# Editing a minibinder against a GNAT acetyltransferase

A leucine on a strand of the target, a GNAT family acetyltransferase from Parascardovia denticolens, offered a binder both a backbone to hydrogen bond with and a greasy side chain to cover. An 80-residue minibinder set against this strand was edited in steps, each made on the best design so far, called the parent. All structures and outcomes here were predicted by computer, and none was tested in the laboratory.

Target sequence: MTDSGKDLREDQGGPSSSVDSFALPFDRLTARQVYEILKARALVFSVEQGIHYLDMDDVDYSACHVFLADRLGEVLAYGRLYRQEGDEPGVIRMGRVLTVRHGRGLGRRLMEVILMIAKKKMGARTIVLDAQKSAIGFYQVFGFSIKSGEFLEAGIIHQVMEKDLSMMDD

Starting binder sequence: NRRSSSSSGNEIEMRPRFRARTRDGEVIDIEIRFWVPRSSLRNPDEILRQFEEKLREYNLTEEEIRRLVEIERRILERLQ

In silico complex, binder last:
Amino acid sequence: MTDSGKDLREDQGGPSSSVDSFALPFDRLTARQVYEILKARALVFSVEQGIHYLDMDDVDYSACHVFLADRLGEVLAYGRLYRQEGDEPGVIRMGRVLTVRHGRGLGRRLMEVILMIAKKKMGARTIVLDAQKSAIGFYQVFGFSIKSGEFLEAGIIHQVMEKDLSMMDD
Amino acid sequence: NRRSSSSSGNEIEMRPRFRARTRDGEVIDIEIRFWVPRSSLRNPDEILRQFEEKLREYNLTEEEIRRLVEIERRILERLQ
Repeated sequence: MTDSGKDLREDQGGPSSSVDSFALPFDRLTARQVYEILKARALVFSVEQGIHYLDMDDVDYSACHVFLADRLGEVLAYGRLYRQEGDEPGVIRMGRVLTVRHGRGLGRRLMEVILMIAKKKMGARTIVLDAQKSAIGFYQVFGFSIKSGEFLEAGIIHQVMEKDLSMMDD
Repeated sequence: NRRSSSSSGNEIEMRPRFRARTRDGEVIDIEIRFWVPRSSLRNPDEILRQFEEKLREYNLTEEEIRRLVEIERRILERLQ
């Protein structure tokens, strides 16, 4: 199971209609939200994708955590936004993007919140990610373009992708 | 000269990331970057030899180097 790029058109209602979106710095997450975020990341990256390196890399302390959760507080889609040392001030990085289930429009909803938060709350001119090869098409739908050759990380082929947010309308 | 283009020609960039403990006891985060021929993905021993060589540029014990090489070997073996 790869990241959130698949089949966004199949959501026909049901539990997803009671889904709330959040965008919170680390210090505003509840203990329950921290647990649910890490559970979702473990299910997708460790269990489904078989990635064996440590998922928590301390970027989480400085990131804005963007996620969709149901009424029980279970995380259904997630991504994090952060600044990396050495980047230009207008560059925001996105990482750890996932959906727990496909076919419910959750990936599109997550990306809409991410792009809004990056531009409106974080002042991003450019949003950047290391995209898994299987998700490149998903990000291209949202206006990202490929900016690097292929590279292998954690046994999965990636390419850097970027989107210019300076021309994005609301 | 495909190496200078960083494109998906005959080479692929390896970017192993790991957390390691130095000989002095510090915990550091390391990302190593090196290029290999794509054909090397079928032969992880060659990739692992290059990875180990890069690891020796850091202040790591032999035990830590062996541990990291084993983790990377398992990752690469899943590509088979």

At the start, the binder's first strand paired with target L152 and lay against target F151. Binder arginines formed salt bridges with target D58, E150 and E153, and the binder's last helix reached target G50, A154 and G155.

## Step 1: L41Y

Binder L41, in the second helix, only grazed target L152 before it was changed to tyrosine. The variant came out behind in the prediction. It could not be placed reliably on the target, so contacts offered no explanation, though the larger ring may have been hard to accommodate.

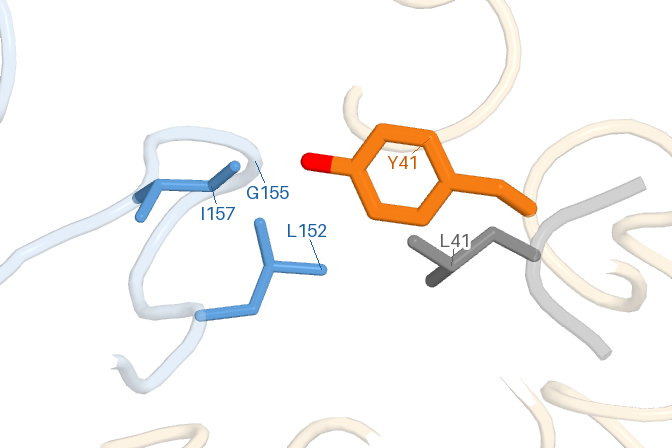
L41Y near target L152, G155 and I157, with the old side chain gray, the new one orange and target residues blue. Only one of the repeated predictions is pictured each time, with dashes for its possible hydrogen bonds; the text goes by what most predictions agree on, which may be fewer bonds.

## Step 2: R15S

Serine replaced binder R15, a first-strand residue that rested on target F151 and shared a backbone hydrogen bond with target L152. The edit was predicted to weaken binding. No dependable binding arrangement emerged. Serine can make the same backbone bond, which suggested that the arginine side chain mattered.

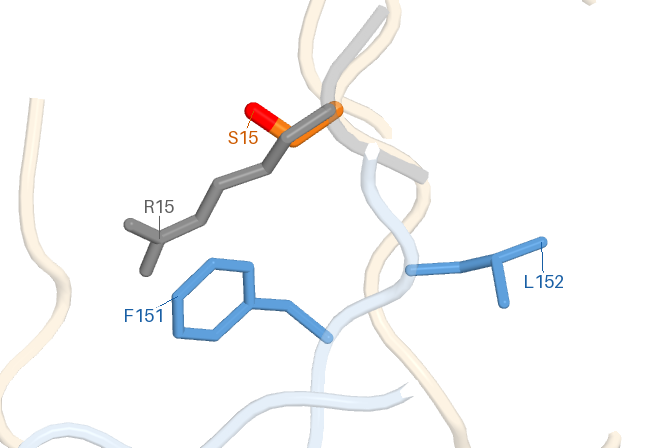
R15S beside target F151 and L152.

## Step 3: R15Q

The same arginine over target F151 became glutamine, which is fairly long and polar but uncharged. This design fell behind the parent in the prediction, and its placement was uncertain. A polar side chain was apparently not enough without arginine's reach or charge.

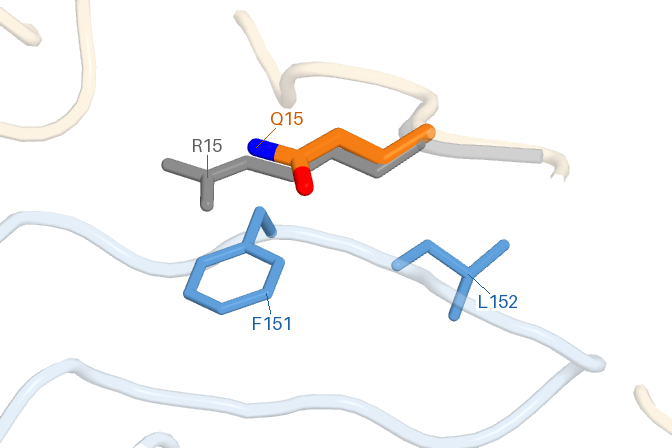
R15Q beside target F151 and L152.

## Step 4: E13Q

Binder E13, also in the first strand, touched target F151 and bonded to the backbone of target L152. Changing it to glutamine left predicted binding about the same, and the parent stayed. Q13 kept both contacts, so the negative charge seemed dispensable.

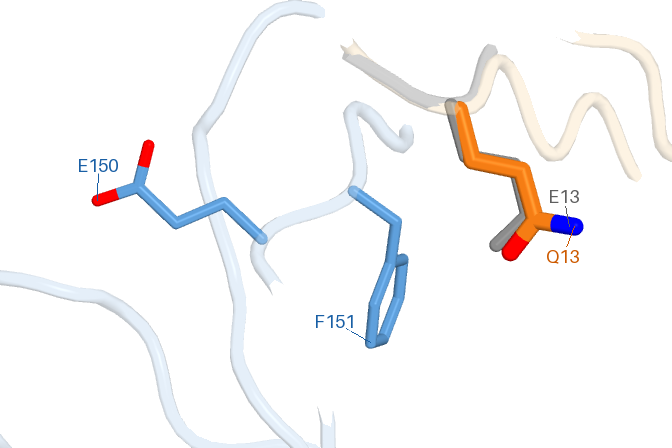
E13Q with target E150 and F151.

## Step 5: I12K

Binder I12, which leaned on target I157 from the first strand, was swapped for lysine. The variant came out far behind in the prediction, with no trustworthy position on the target. Putting a charge into a hydrophobic contact was a likely cause.

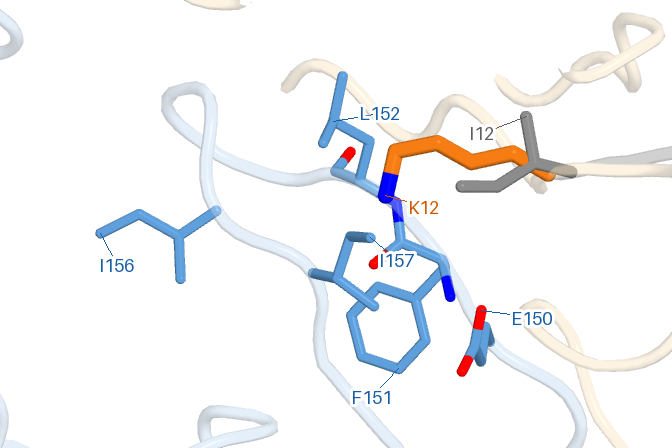
I12K laid onto the earlier design's pose, near target E150, F151, L152 and I157.

## Step 6: I12L

Leucine took the place of the same isoleucine next to target I157. The prediction was level with the parent, and the edit was not kept. L12 touched target E150, F151 and I157, while binder L79 lost target G155. The position appeared to need hydrophobic character more than one exact shape.

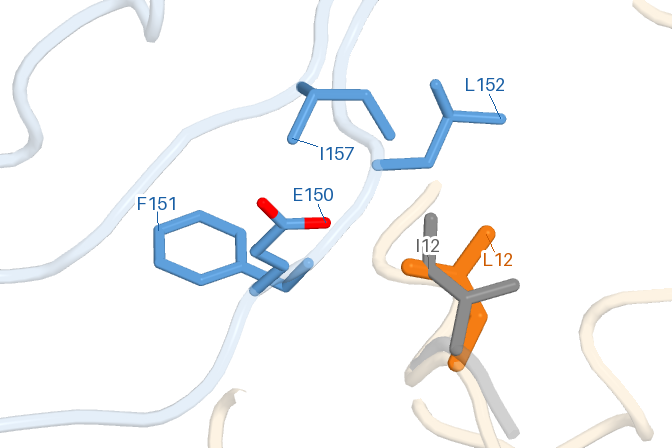
I12L among target E150, F151, L152 and I157.

## Step 7: R78Q

Binder R78, in the last helix, donated a hydrogen bond to the backbone of target G50 and was changed to glutamine. Predicted binding hardly moved, so the parent stood. Q78 made no lasting target contact, implying that the bond had contributed little.

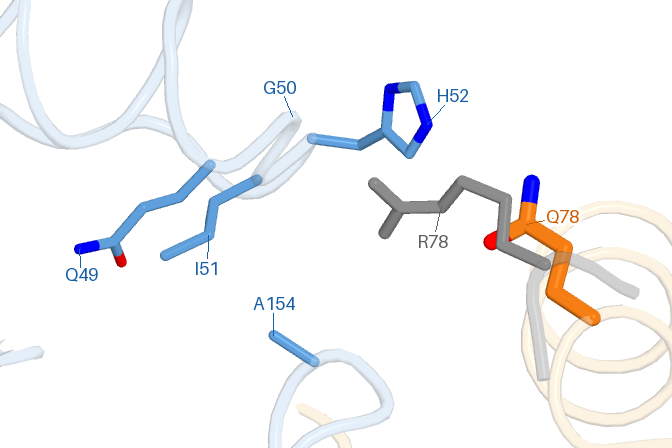
R78Q near target Q49, G50 and H52.

## Step 8: E13W

Tryptophan was put in place of binder E13, against target F151 and the backbone of target L152. The change was predicted to weaken binding and gave no reliable complex. Since glutamine had been tolerated, bulk was a likelier problem than loss of charge.

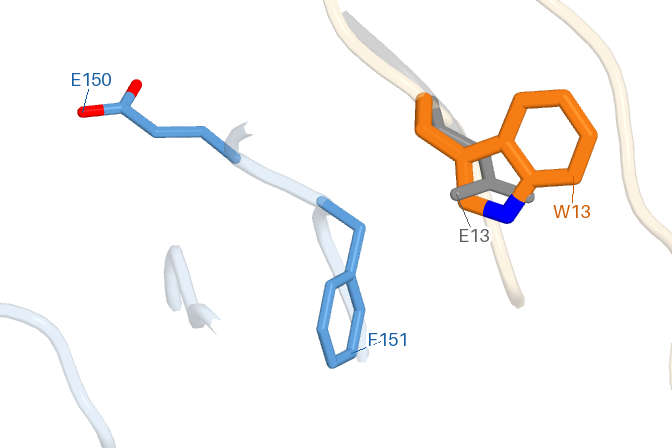
E13W with target E150 and F151.

## Step 9: R15I

Binder R15, on target F151, was replaced by isoleucine, a branched hydrophobic residue common in strands. The prediction put the variant behind. Its docking was unresolved, but suiting a strand evidently did not make up for losing arginine.

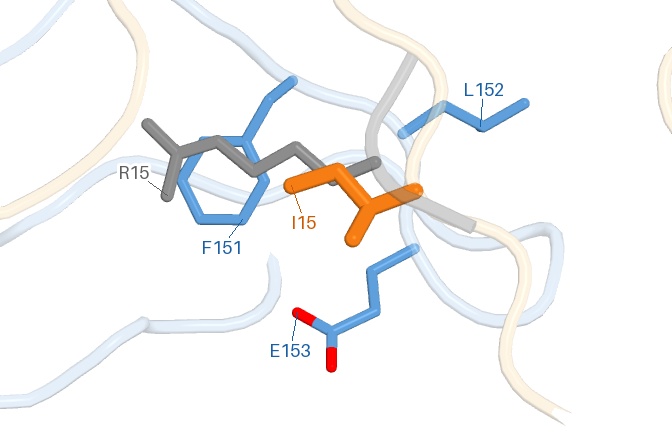
R15I beside target F151, L152 and E153.

## Step 10: L79N

Binder L79 covered target L152 and G155 from the end of the last helix. With asparagine there, the design roughly tied with the parent in the prediction and was set aside. N79 retained only G155, binder I12 lost target I157, and binder R19 gained target L54. These shifts may have offset one another.

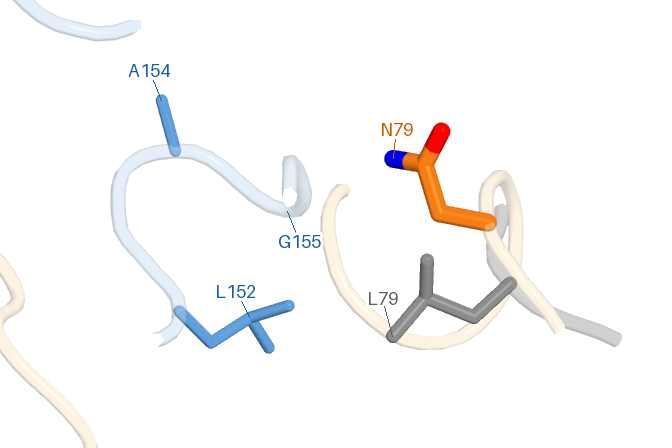
L79N near target L152, A154 and G155.

## Step 11: R15L

Leucine was substituted for binder R15 at its contact with target F151. This was predicted to weaken binding, and no clear bound position was found. All four replacements lacked arginine's length and positive charge, either of which could matter beside F151 and the acidic target E153.

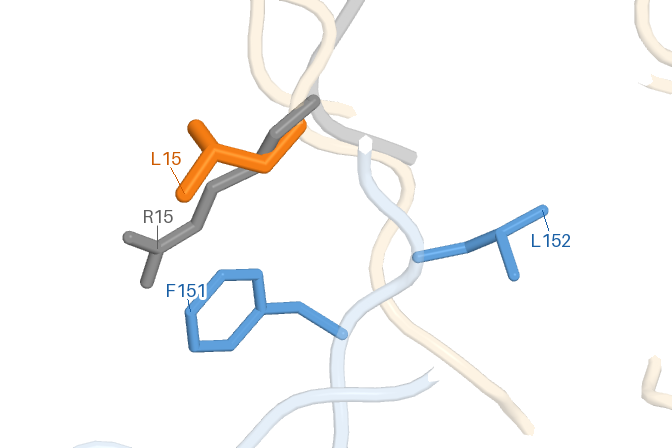
R15L beside target F151 and L152.

## Step 12: S8G

Binder S8, in the first helix, had no persistent contact with the target and became glycine. The prediction was essentially unchanged, and serine stayed. G8 was just as uninvolved, probably because it lay away from the interface.

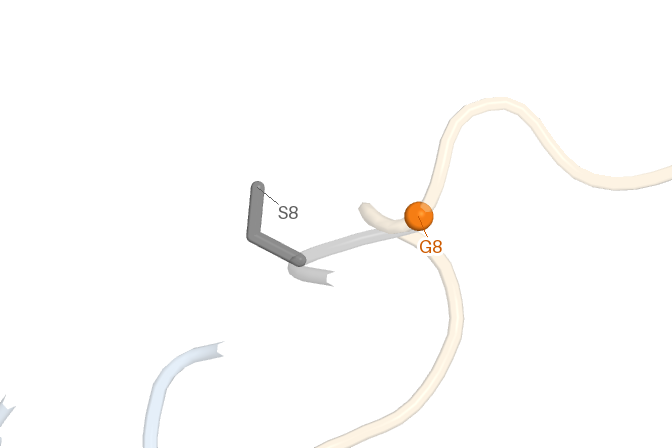
S8G with the old binder laid onto the new pose and no target residue near enough to draw.

## Step 13: R38Y

Binder R38, in the second helix, formed a salt bridge with target E150 and was changed to tyrosine. The variant came out ahead in the prediction and became the parent. Y38 hydrogen bonded to E150, and binder I12 now pressed against that glutamate too. The rigid ring may have presented a polar group more steadily than flexible arginine did.

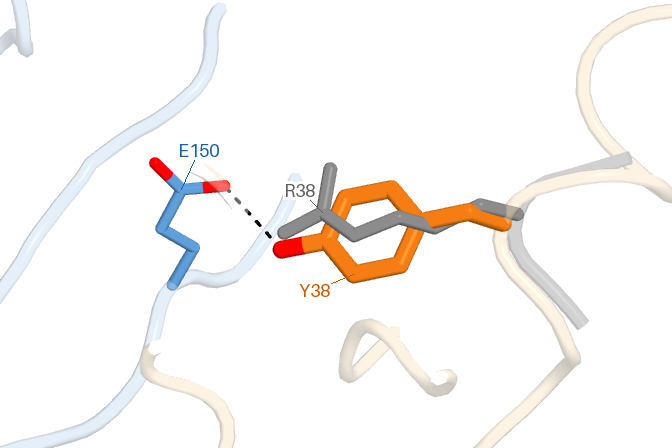
R38Y with target E150.

## Step 14: R78K

On the parent carrying R38Y, lysine replaced binder R78 and its bond to the backbone of target G50. Predicted binding held about even, and the edit was dropped. K78 merely brushed G50, and target Y53 lost a hydrogen bond from binder E72 and contact with binder I75. As with glutamine, the bond to G50 looked unnecessary.

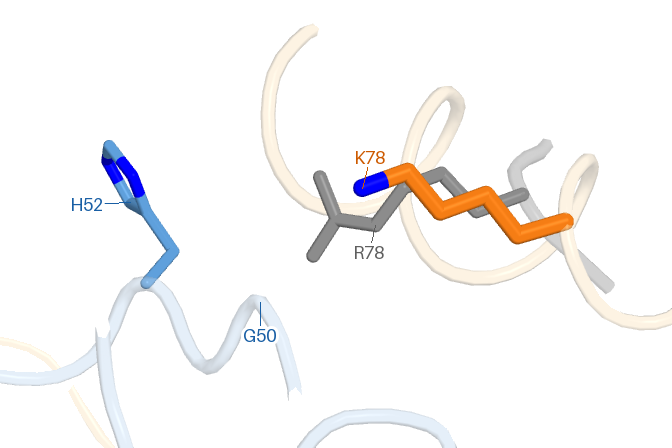
R78K near target G50 and H52.

## Step 15: Y38N

Binder Y38, hydrogen bonded to target E150, was exchanged for asparagine. The edit was predicted to weaken binding greatly, and the binder had no well-defined place on the target. Asparagine can donate hydrogen bonds, but it was probably too short to span a gap that arginine and tyrosine both crossed.

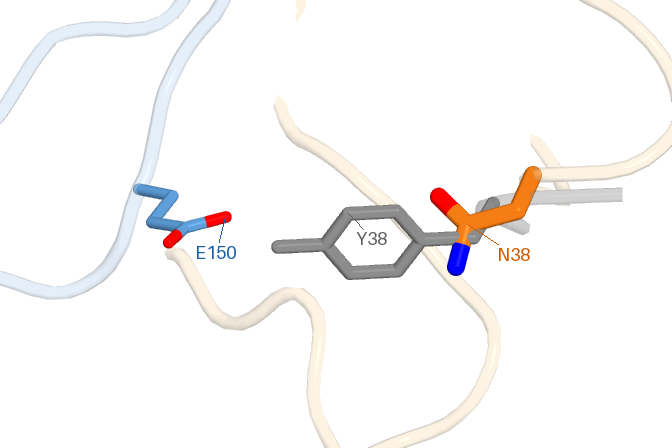
Y38N with target E150.

## Step 16: P16V

Binder P16, in the first strand, made only glancing contact with target Y53 and L152. Valine at this position came out ahead in the prediction and was carried forward with R38Y. V16 and binder F18 both settled against Y53, and binder R15 gained contact with target E153. Binder I12 lost target I157, and binder E13 lost a backbone bond to target E150. Valine suits a strand better than proline does, which may have helped bring a hydrophobic surface up to the tyrosine ring.

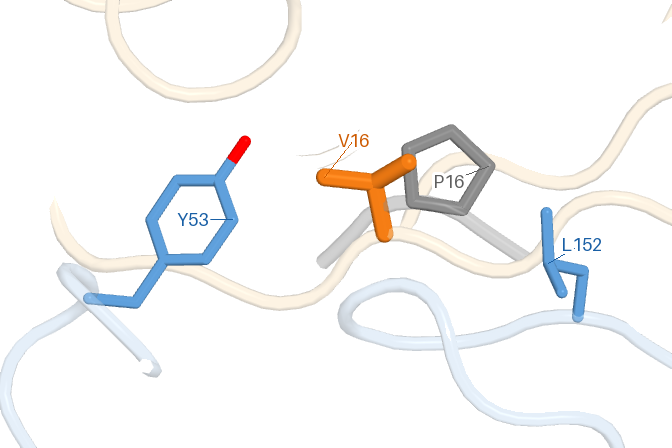
P16V with target Y53 and L152.

## Step 17: M14I

Binder M14, lying on target L152 from the first strand, was changed to isoleucine. The edit was predicted to strengthen binding and was kept. I14 stayed on L152, binder L79 picked up contact with that leucine, and binder D29 no longer sat near the like charge of target D58. The stiffer, branched side chain plausibly steadied the strand and tightened the fit around L152.

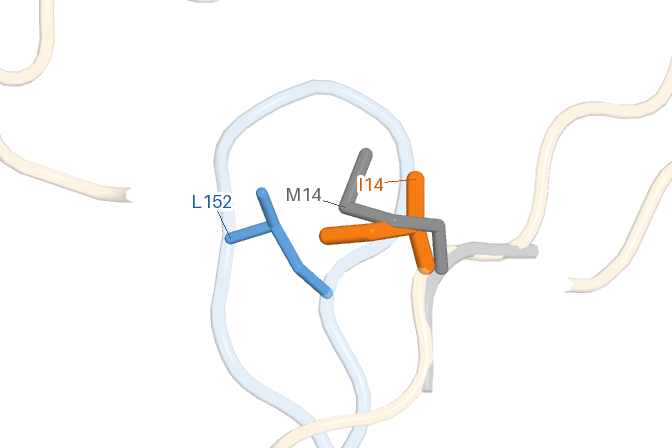
M14I with target L152.

## R38Y+P16V+M14I

The best design overall carried R38Y+P16V+M14I. It came out far ahead of the start in the prediction, with a confidently modelled interface.

Final binder sequence: NRRSSSSSGNEIEIRVRFRARTRDGEVIDIEIRFWVPYSSLRNPDEILRQFEEKLREYNLTEEEIRRLVEIERRILERLQ

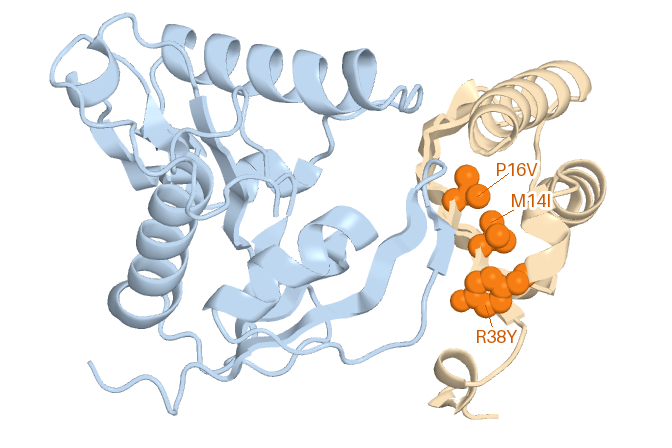
The whole final complex, with the target pale blue, the binder pale orange and side chains that differ from the start as orange spheres.

The predictions favored a binder strand paired with the backbone of target L152 through positions 13 and 15, with branched hydrophobic residues at 14 and 16 to cover target L152 and Y53. They preferred isoleucine or leucine at binder position 12, glutamate or glutamine at 13, arginine at 15, and tyrosine at 38 to reach target E150. Binder F18, L68, I71, E72 and I75 also surrounded target Y53, while binder R17 formed salt bridges with target D130 and E153, and binder R19 with target D58, though no edit tested those residues.

Binder positions 8, 78 and 79 tolerated the changes tried. The predictions argued against lysine at 12, large rings at 13 or 41, giving up arginine at 15, leaving proline at 16, and a short side chain at 38.